This site on the addiction module antitoxin RelB from Rickettsieae poses a problem of mixed chemistry. Positively charged arginines and lysine lie among tyrosines and leucines, so a binder must accommodate both charge and oily surface.

Target sequence: MEVNNVYNIIYLDKVTSRDIPKLSPPIKAMVKSAIEEKLLADPIKFGKPLRYNLKNSRSLRIGDYRVIYQIENITIQILKIGHRRDCYDYERS

Starting binder, a nanobody: QVQLVESGGGSVQAGGSLRLSCAASGSLENFIGMAWFRQAPGKGREGVAVIDDDTHYADAVKGRFTISQDNAKNTLYLQMNSLKPEDTAMYYCAAGVPDVDSIDELDPEDAQYWGQGTQVTVSS

Structure prediction before any mutation:
């Protein structure tokens, strides 16, 4: 089954500049592998849908860490990477 | 800031039912997950039920308790049927919990907001 050429991945600037640098090297490696092996293969199967103000978003779960992303056409947009306690911002209006 | 206020607790005989309510001062649609926790005397606070995209329950309450929410009323509910003396506890509403595959994955530290609690006492 050919799946990896259907989707491409784009990281928001804040993810590359703030979220990824906060990760320890082992966590960074695990997150990178999960994105490349799971999301590129099947971003619907491997991510859990989120509800309400994040209803167009999904979470890929890697232990206590989350990759928050959206699928738009053939693009997977990585919106946030962080610890499950910190990756959902509830103070937005 | 969101305030959570529980109500509906009380004393019932074993086998009885209670419906707990948790009224929020703001929209529940701001939270991907909400949960009920409980704390019996001399014990730690434990997860009872969580609702996010799905629902999960502690083994001790499966089939007896149902979590639901009414977004028009900004209220989270816990329907408790077939109550047992071991269900006696202070019940707490929690908002802003992460997504999980089982209630065992939640710690009290995961919640962003808490209510003050409502007491449930089940007599034999």
């Amino acid at each position: 089954m050919e799946v990896n050429n259907v989707y491409n991945i784009i990281y928001l600037d804040k993810v590359t500049s703030r979220d990824i640098p906060k990760l320890s090297p082992p966590i960074k490696a695990m997150v990178k592998s999960a994105i490349e092996e799971k999301l590129l293969a099947d971003p619907i199967k491997f991510g859990k849908p989120l509800r309400y103000n994040l209803k167009n978003s999904r979470s890929l779960r890697i232990g206590d860490y989350r990759v928050i992303y959206q699928i738009e056409n053939i693009t997977i947009q990585i919106l946030k990477i962080g610890h499950r306690r910190d990756c959902y911002d509830y103070e937005r209006s | 800031q969101v305030q959570l206020v529980e109500s509906g607790g009380g004393s019932v005989q074993a086998g009885g039912s209670l419906r707990l309510s948790c009224a929020a001062s703001g929209s529940l649609e701001n939270f991907i997950g909400m949960a009920w926790f409980r704390q019996a005397p001399g014990k730690g606070r434990e997860g009872v039920a969580v609702i996010d995209d799905d629902t999960h329950y502690a083994d001790a309450v499966k089939g007896r308790f149902t979590i639901s929410q009414d977004n028009a009323k900004n209220t989270l509910y816990l329907q408790m049927n077939s109550l047992k003396p071991e269900d006696t506890a202070m019940y707490y509403c929690a908002a802003g919990v992460p997504d999980v595959d089982s209630i065992d994955e939640l710690d009290p530290e995961d919640a962003q907001y808490w209510g003050q609690g409502t007491q449930v006492t089940v007599s034999s």

All structures and binding changes here are a computational model's predictions, not observations. Numbering runs sequentially along each chain, without an antibody scheme. Mutations are always in the nanobody, whose binding loops are CDR1, CDR2 and CDR3. Each candidate is built from and compared with the working design, the best so far.

## Candidate 1: positions 29 and 98

Can tyrosine in place of Glu29, with aspartate in place of Pro98, be regarded as beneficial?

Result: No, the prediction is highly detrimental. Glu29 in CDR1 rests against target Tyr52, and Pro98 in CDR3 against target Arg84 and Tyr88. No reliable pose emerges, perhaps because proline's rigid ring supports the loop.

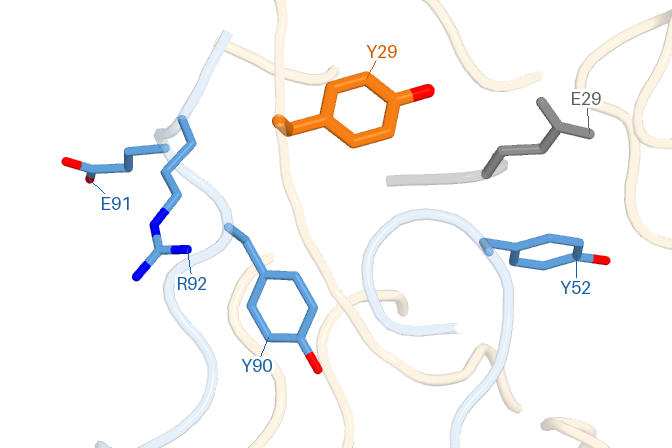
Tyrosine in place of Glu29, overlaid on the earlier pose near target Tyr52 and Tyr90, with the old side chain gray, the new orange and target residues blue. Dashes in these pictures mark polar contacts in a single prediction; the discussion ignores those that don't recur across predictions.

## Candidate 2: positions 53 and 101

Does glutamate in place of both Asp53 and Asp101 compromise binding?

Result: No, it roughly matches the working design in the prediction. Position 53 in CDR2 still touches target Pro49. Glu101 in CDR3 touches target Arg61 but loses the salt bridge, a pairing of opposite charges. A new bridge from binder Asp54 to target Lys48 may compensate. Neither mutation is kept.

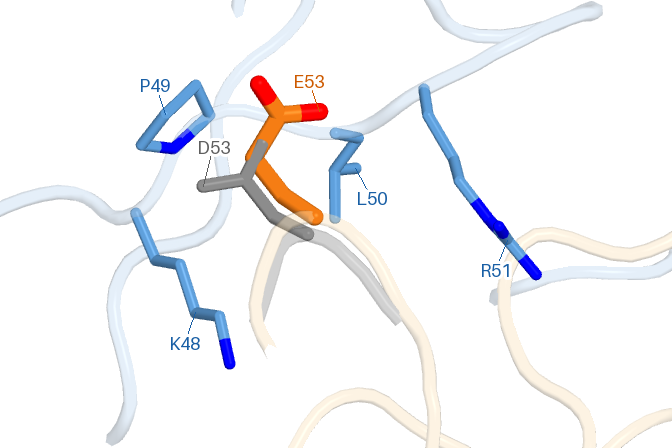
Glutamate in place of Asp53, near target Lys48 and Pro49.

## Candidate 3: positions 110 and 112

Would methionine in place of both Asp110 and Gln112 strengthen the grip?

Result: No, the predicted grip is far weaker. In CDR3, Asp110 pairs with target Arg84 and Arg85, while Gln112 lies against target Tyr90. Uncharged methionine cannot form salt bridges, a plausible cause, though the pose is uncertain.

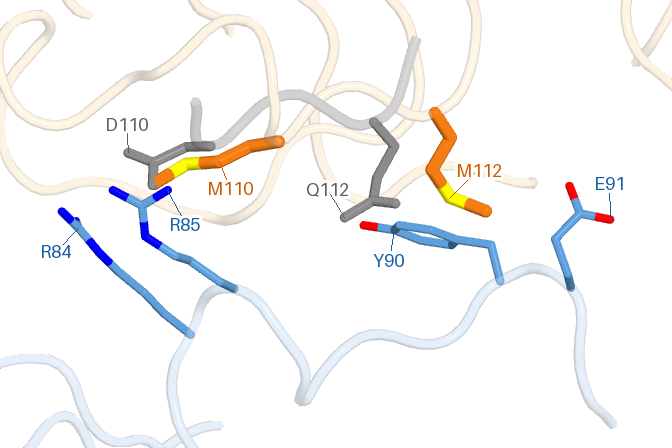
Methionine in place of Asp110 and Gln112, near target Arg84, Arg85 and Tyr90.

## Candidate 4: positions 31 and 100

Can you tell whether tyrosine in place of Phe31, with alanine in place of Val100, damages the interface?

Result: Yes, predicted binding suffers. Phe31 meets target Tyr90, and Val100's backbone hydrogen-bonds to target Lys48. Alanine retains that backbone and tyrosine retains a ring, so the old contacts give no explanation, and the new ones are unresolved.

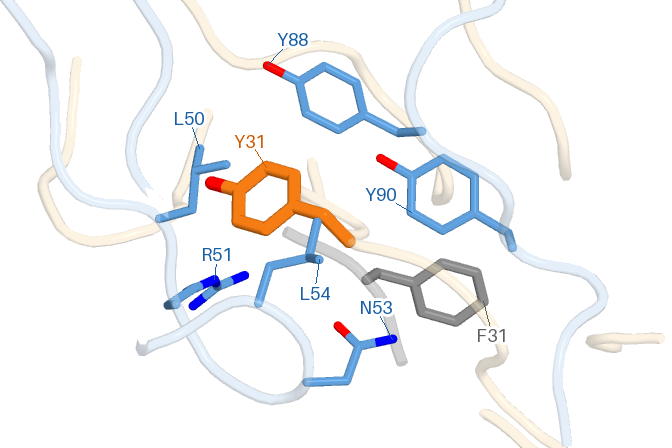
Tyrosine in place of Phe31, overlaid on the earlier pose near target Tyr88 and Tyr90.

## Candidate 5: positions 32 and 98

Does leucine in place of Ile32, with arginine in place of Pro98, strengthen or weaken the complex?

Result: It greatly weakens the modelled complex, leaving no dependable pose. Ile32 in CDR1 nestles against target Leu54 and Tyr88. Leucine alters that shape, while Arg98 removes the proline ring and may be repelled by target Arg84.

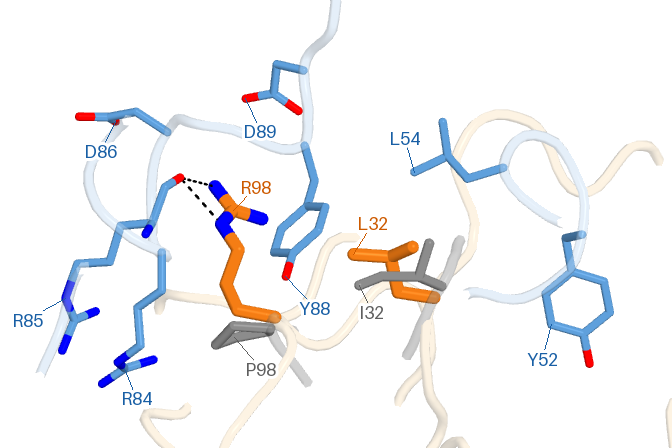
Leucine in place of Ile32 and arginine in place of Pro98, near target Leu54, Arg84 and Tyr88.

## Candidate 6: positions 33 and 51

Can tyrosine in place of Gly33, with methionine in place of Ile51, be considered beneficial?

Result: No, it is predicted to be very detrimental. Gly33 grazes target Arg51, which hydrogen-bonds to the backbone of binder Ile51 in CDR2. A ring may not fit where glycine sits, but no trustworthy pose confirms this.

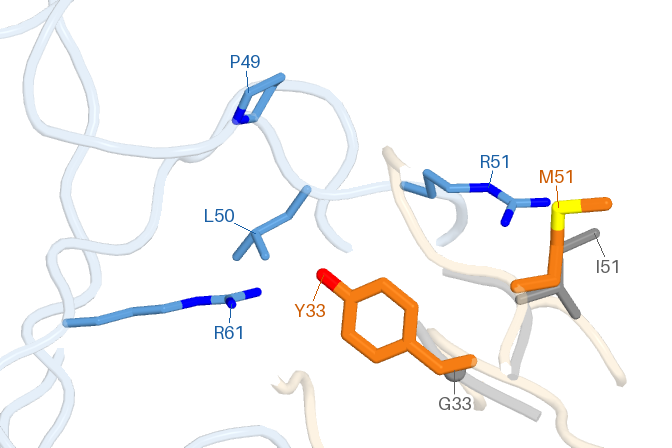
Tyrosine in place of Gly33 and methionine in place of Ile51, near target Leu50 and Arg51.

## Candidate 7: positions 29 and 32

Does serine in place of Glu29, with asparagine in place of Ile32, compromise binding?

Result: Yes, it compromises predicted binding. Ser29 adds backbone hydrogen bonding to target Asn53. Asn32 gains a bond to target Arg51's backbone and touches target Leu50, but leaves target Leu54 and Tyr88. The binder's framework residues Gln69 and Asn71 also lose their bonds to target Tyr52. The new polar contacts apparently fail to repay these losses.

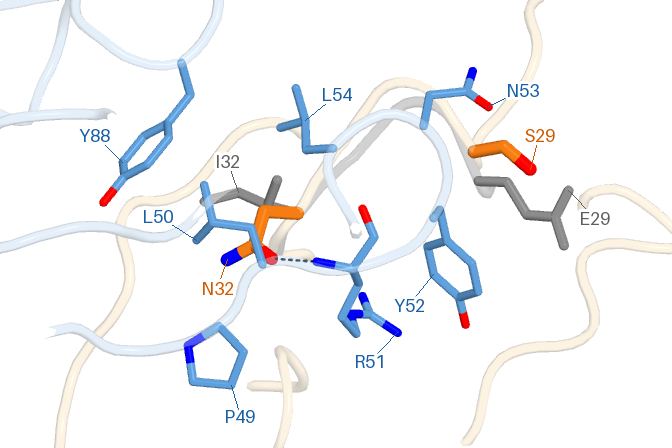
Serine in place of Glu29 and asparagine in place of Ile32, near target Arg51, Tyr52 and Asn53.

## Candidate 8: positions 52 and 53

Would serine in place of Asp52, with tyrosine in place of Asp53, tighten the grip?

Result: No, the computed grip weakens and the pose becomes unreliable. Asp52 pairs with target Lys48, and Asp53 touches target Pro49. Removing both negative charges beside a lysine may be the cost.

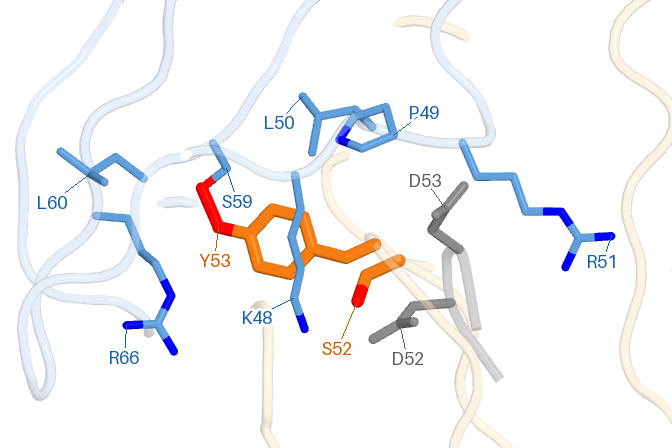
Serine in place of Asp52 and tyrosine in place of Asp53, near target Lys48 and Pro49.

## Candidate 9: positions 31 and 51

Can you tell whether aspartate in place of Phe31, with glutamate in place of Ile51, harms the interface?

Result: Yes, predicted binding suffers badly, with no settled pose. Phe31's ring against target Tyr90 is gone, and two oily side chains become charged. Even beside target Arg51, acids may be costly if shielded from water without a partner.

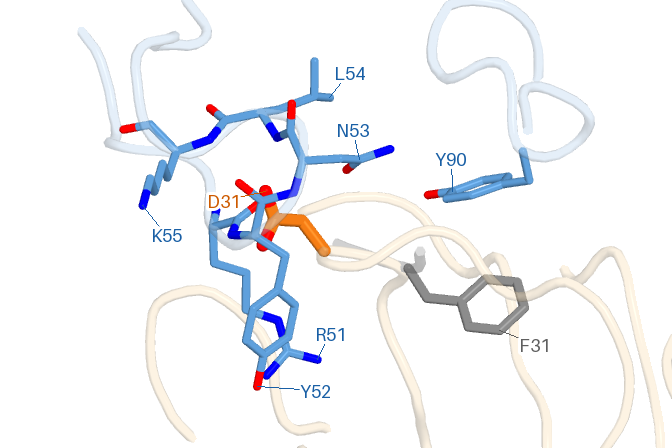
Aspartate in place of Phe31, overlaid on the earlier pose near target Arg51 and Tyr90.

## Candidate 10: positions 31 and 53

Does histidine in place of Phe31, with asparagine in place of Asp53, strengthen or weaken the complex?

Result: It weakens it sharply in the model, and the pose is unclear. Histidine offers target Tyr90 a more polar ring, and asparagine removes a charge beside target Pro49. These contacts hardly explain so large a drop.

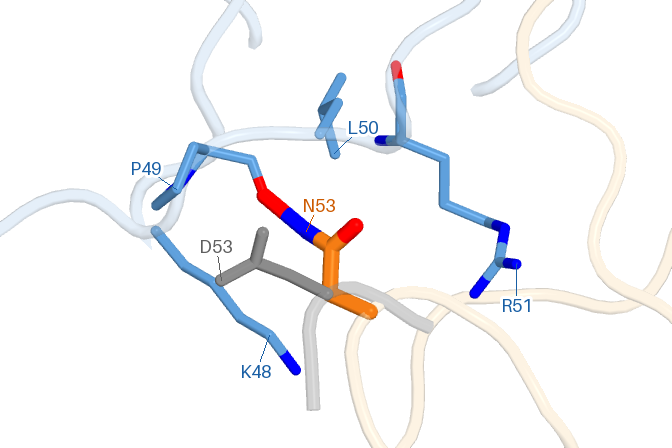
Asparagine in place of Asp53, near target Lys48 and Pro49.

## Candidate 11: positions 32 and 33

Can tyrosine in place of Ile32, with leucine in place of Gly33, be regarded as helpful?

Result: No, the expected effect is strongly detrimental. Both mutations add bulk where CDR1 approaches target Arg51, Leu54 and Tyr88. Crowding is plausible, though the new arrangement cannot be placed reliably.

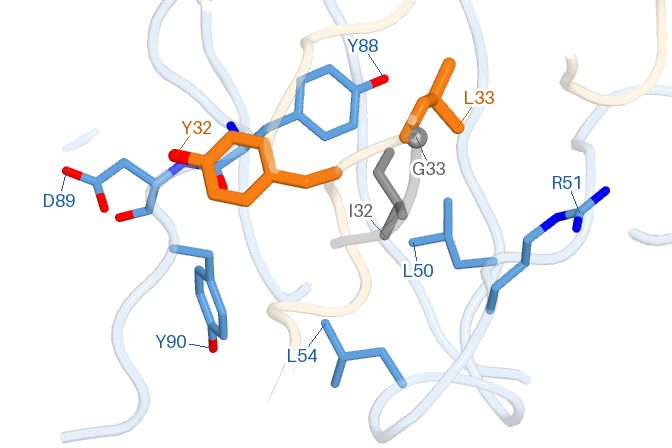
Tyrosine in place of Ile32 and leucine in place of Gly33, near target Arg51, Leu54 and Tyr88.

## Candidate 12: positions 29 and 98

Does leucine in place of Glu29, with isoleucine in place of Pro98, compromise binding?

Result: Yes, severely, according to the prediction. Oily side chains might seem suited to target Tyr52 and Tyr88, yet no firm pose results. Acidic, basic and oily replacements for Pro98 have all fared poorly, suggesting its shape matters, although each comes with another mutation.

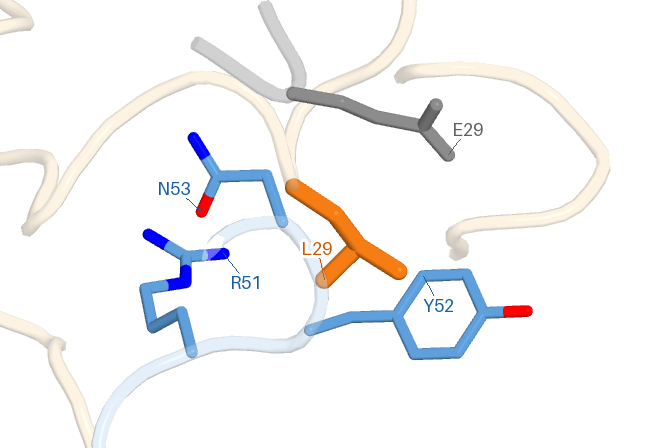
Leucine in place of Glu29, near target Tyr52 and Asn53.

## Candidate 13: positions 100 and 107

Would leucine in place of Val100, with asparagine in place of Asp107, strengthen the grip?

Result: No, predicted binding stays roughly where it is. Leu100 loses the backbone bond to target Lys48 and only brushes nearby arginines. Position 107 in CDR3 skims target Arg85 before and after, so its charge seems dispensable. The working design is unchanged.

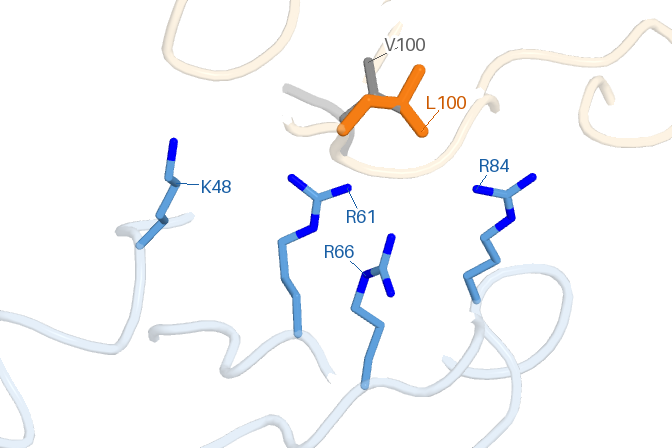
Leucine in place of Val100, near target Lys48, Arg61, Arg66 and Arg84.

## Candidate 14: positions 30 and 112

Can you say whether aspartate in place of both Asn30 and Gln112 damages the interface?

Result: Yes, modelled binding suffers, and the pose is doubtful. Asn30 in CDR1 lightly touches target Asn53 and Tyr90, and Gln112 leans on that same tyrosine. These neutral partners offer acids no countercharge, which may explain the loss.

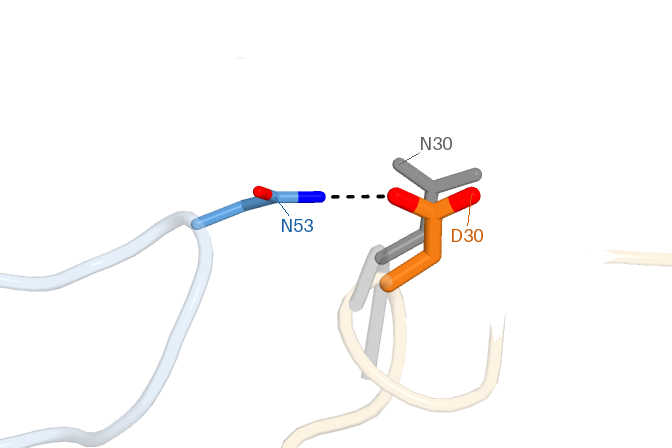
Aspartate in place of Asn30, near target Asn53.

## Candidate 15: positions 28 and 107

Does phenylalanine in place of Leu28, with asparagine in place of Asp107, strengthen or weaken the complex?

Result: It weakens the predicted complex, without a convincing pose. Leu28 in CDR1 only grazes target Tyr52. Since Asn107 appears tolerated in candidate 13, suspicion falls on the bulkier Phe28.

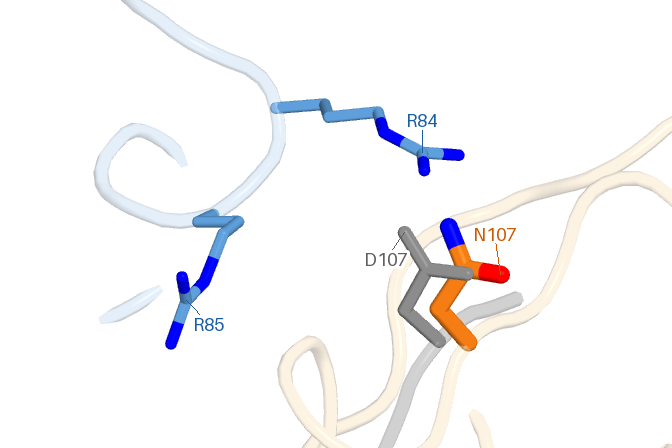
Asparagine in place of Asp107, near target Arg84 and Arg85.

## Candidate 16: positions 53 and 54

Can serine in place of Asp53, with glutamate in place of Asp54, be regarded as beneficial?

Result: Yes, it is predicted to be beneficial. Where Asp53 merely touches target Pro49, Ser53 hydrogen-bonds to its backbone. Asp54 has no lasting contact, whereas the longer Glu54 lies along target Lys48 and forms a salt bridge. These gains seem to outweigh binder Glu105's lost bridge to target Arg61. Both mutations enter the working design.

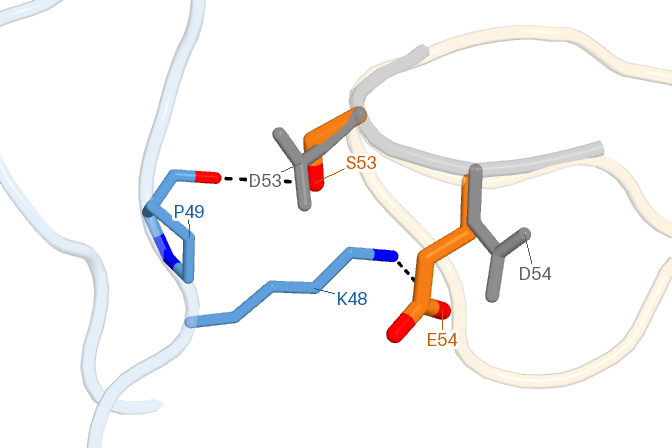
Serine in place of Asp53 and glutamate in place of Asp54, near target Lys48 and Pro49.

## Candidate 17: positions 32 and 107

Does alanine in place of Ile32, with valine in place of Asp107, compromise binding?

Result: No, it is a large predicted improvement. Ala32 gives up target Leu54 but keeps target Tyr88 and the backbone bond to target Arg51, while Val107 stays peripheral. The backbones of binder Phe31 and Asp99 gain bonds to target Arg51 and Tyr88 respectively. Those of binder Ile51 and Asp52 release target Arg51, and binder Gln69 loses its bond to target Tyr52. A smaller residue may let CDR1 settle better, though neither mutation is tested alone. Both are carried forward.

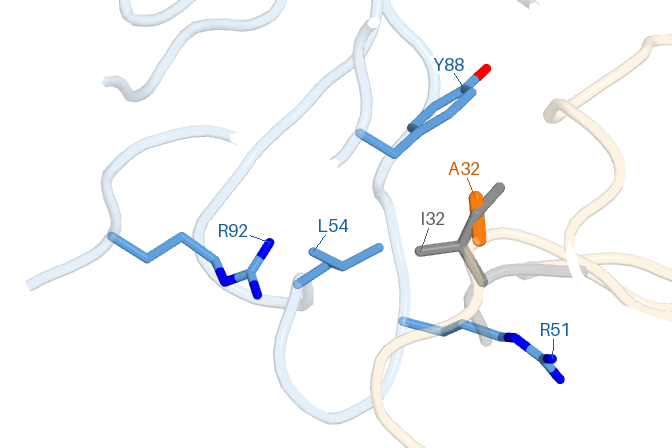
Alanine in place of Ile32, near target Arg51, Leu54 and Tyr88.

## Candidate 18: positions 29, 31 and 107

Would serine in place of Glu29, isoleucine in place of Phe31 and arginine in place of Val107 strengthen the grip?

Result: Yes, predicted binding strengthens. Position 29 surrenders its packing on target Tyr52 and a backbone bond to target Asn53. Ile31 and binder Leu28 now cover that tyrosine, while binder Asn30 bonds to Asn53 and touches target Asp89. Positions 31 and 32 lose their backbone bonds to target Arg51, and Arg107 makes no stable contact. The gain plausibly reflects CDR1 repacking. All three mutations are kept.

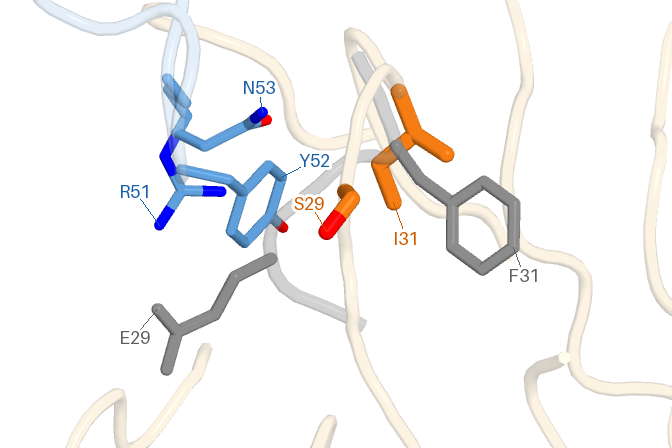
Serine in place of Glu29 and isoleucine in place of Phe31, near target Arg51, Tyr52 and Asn53.

## What the target wants

Candidate 18 is the best overall, with a confidently modelled interface and far better predicted binding than the start. It carries Ser29, Ile31, Ala32, Ser53, Glu54 and Arg107.

Final sequence: QVQLVESGGGSVQAGGSLRLSCAASGSLSNIAGMAWFRQAPGKGREGVAVIDSETHYADAVKGRFTISQDNAKNTLYLQMNSLKPEDTAMYYCAAGVPDVDSIDELRPEDAQYWGQGTQVTVSS

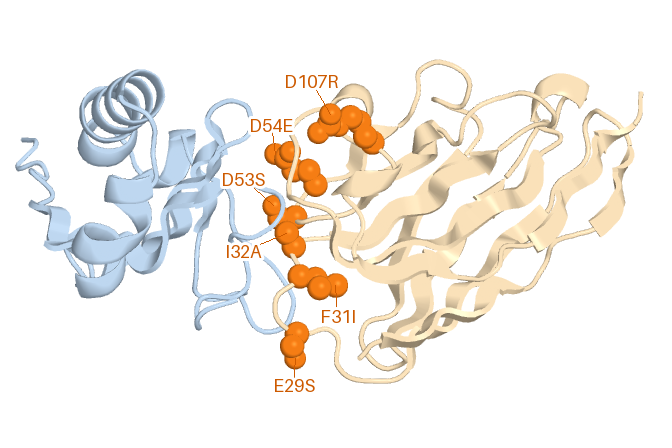
The final complex, with the target pale blue, the binder pale orange and side chains differing from the start as orange spheres.

The predictions favor acids placed directly against the target's positive charges. Binder Asp52 and Glu54 meet target Lys48, binder Asp99 meets target Arg61 and Arg66, binder Asp101 also meets Arg61, and binder Asp110 meets target Arg84.

They favor nonpolar cover for the tyrosines, with binder Leu28 and Ile31 on target Tyr52, and the small Ala32 and rigid Pro98 on target Tyr88. Neutral polar side chains supply hydrogen bonds: binder Asn30 to target Asn53, binder Ser53 to target Pro49's backbone, and binder Gln69 to target Arg51 and Tyr52. Position 107 seems permissive.

The predictions discourage bulk at binder positions 32 and 33, replacing Pro98, removing the acids at 52 or 110, and adding acids without a positive partner. These cautions remain inferences, because every candidate changes more than one residue.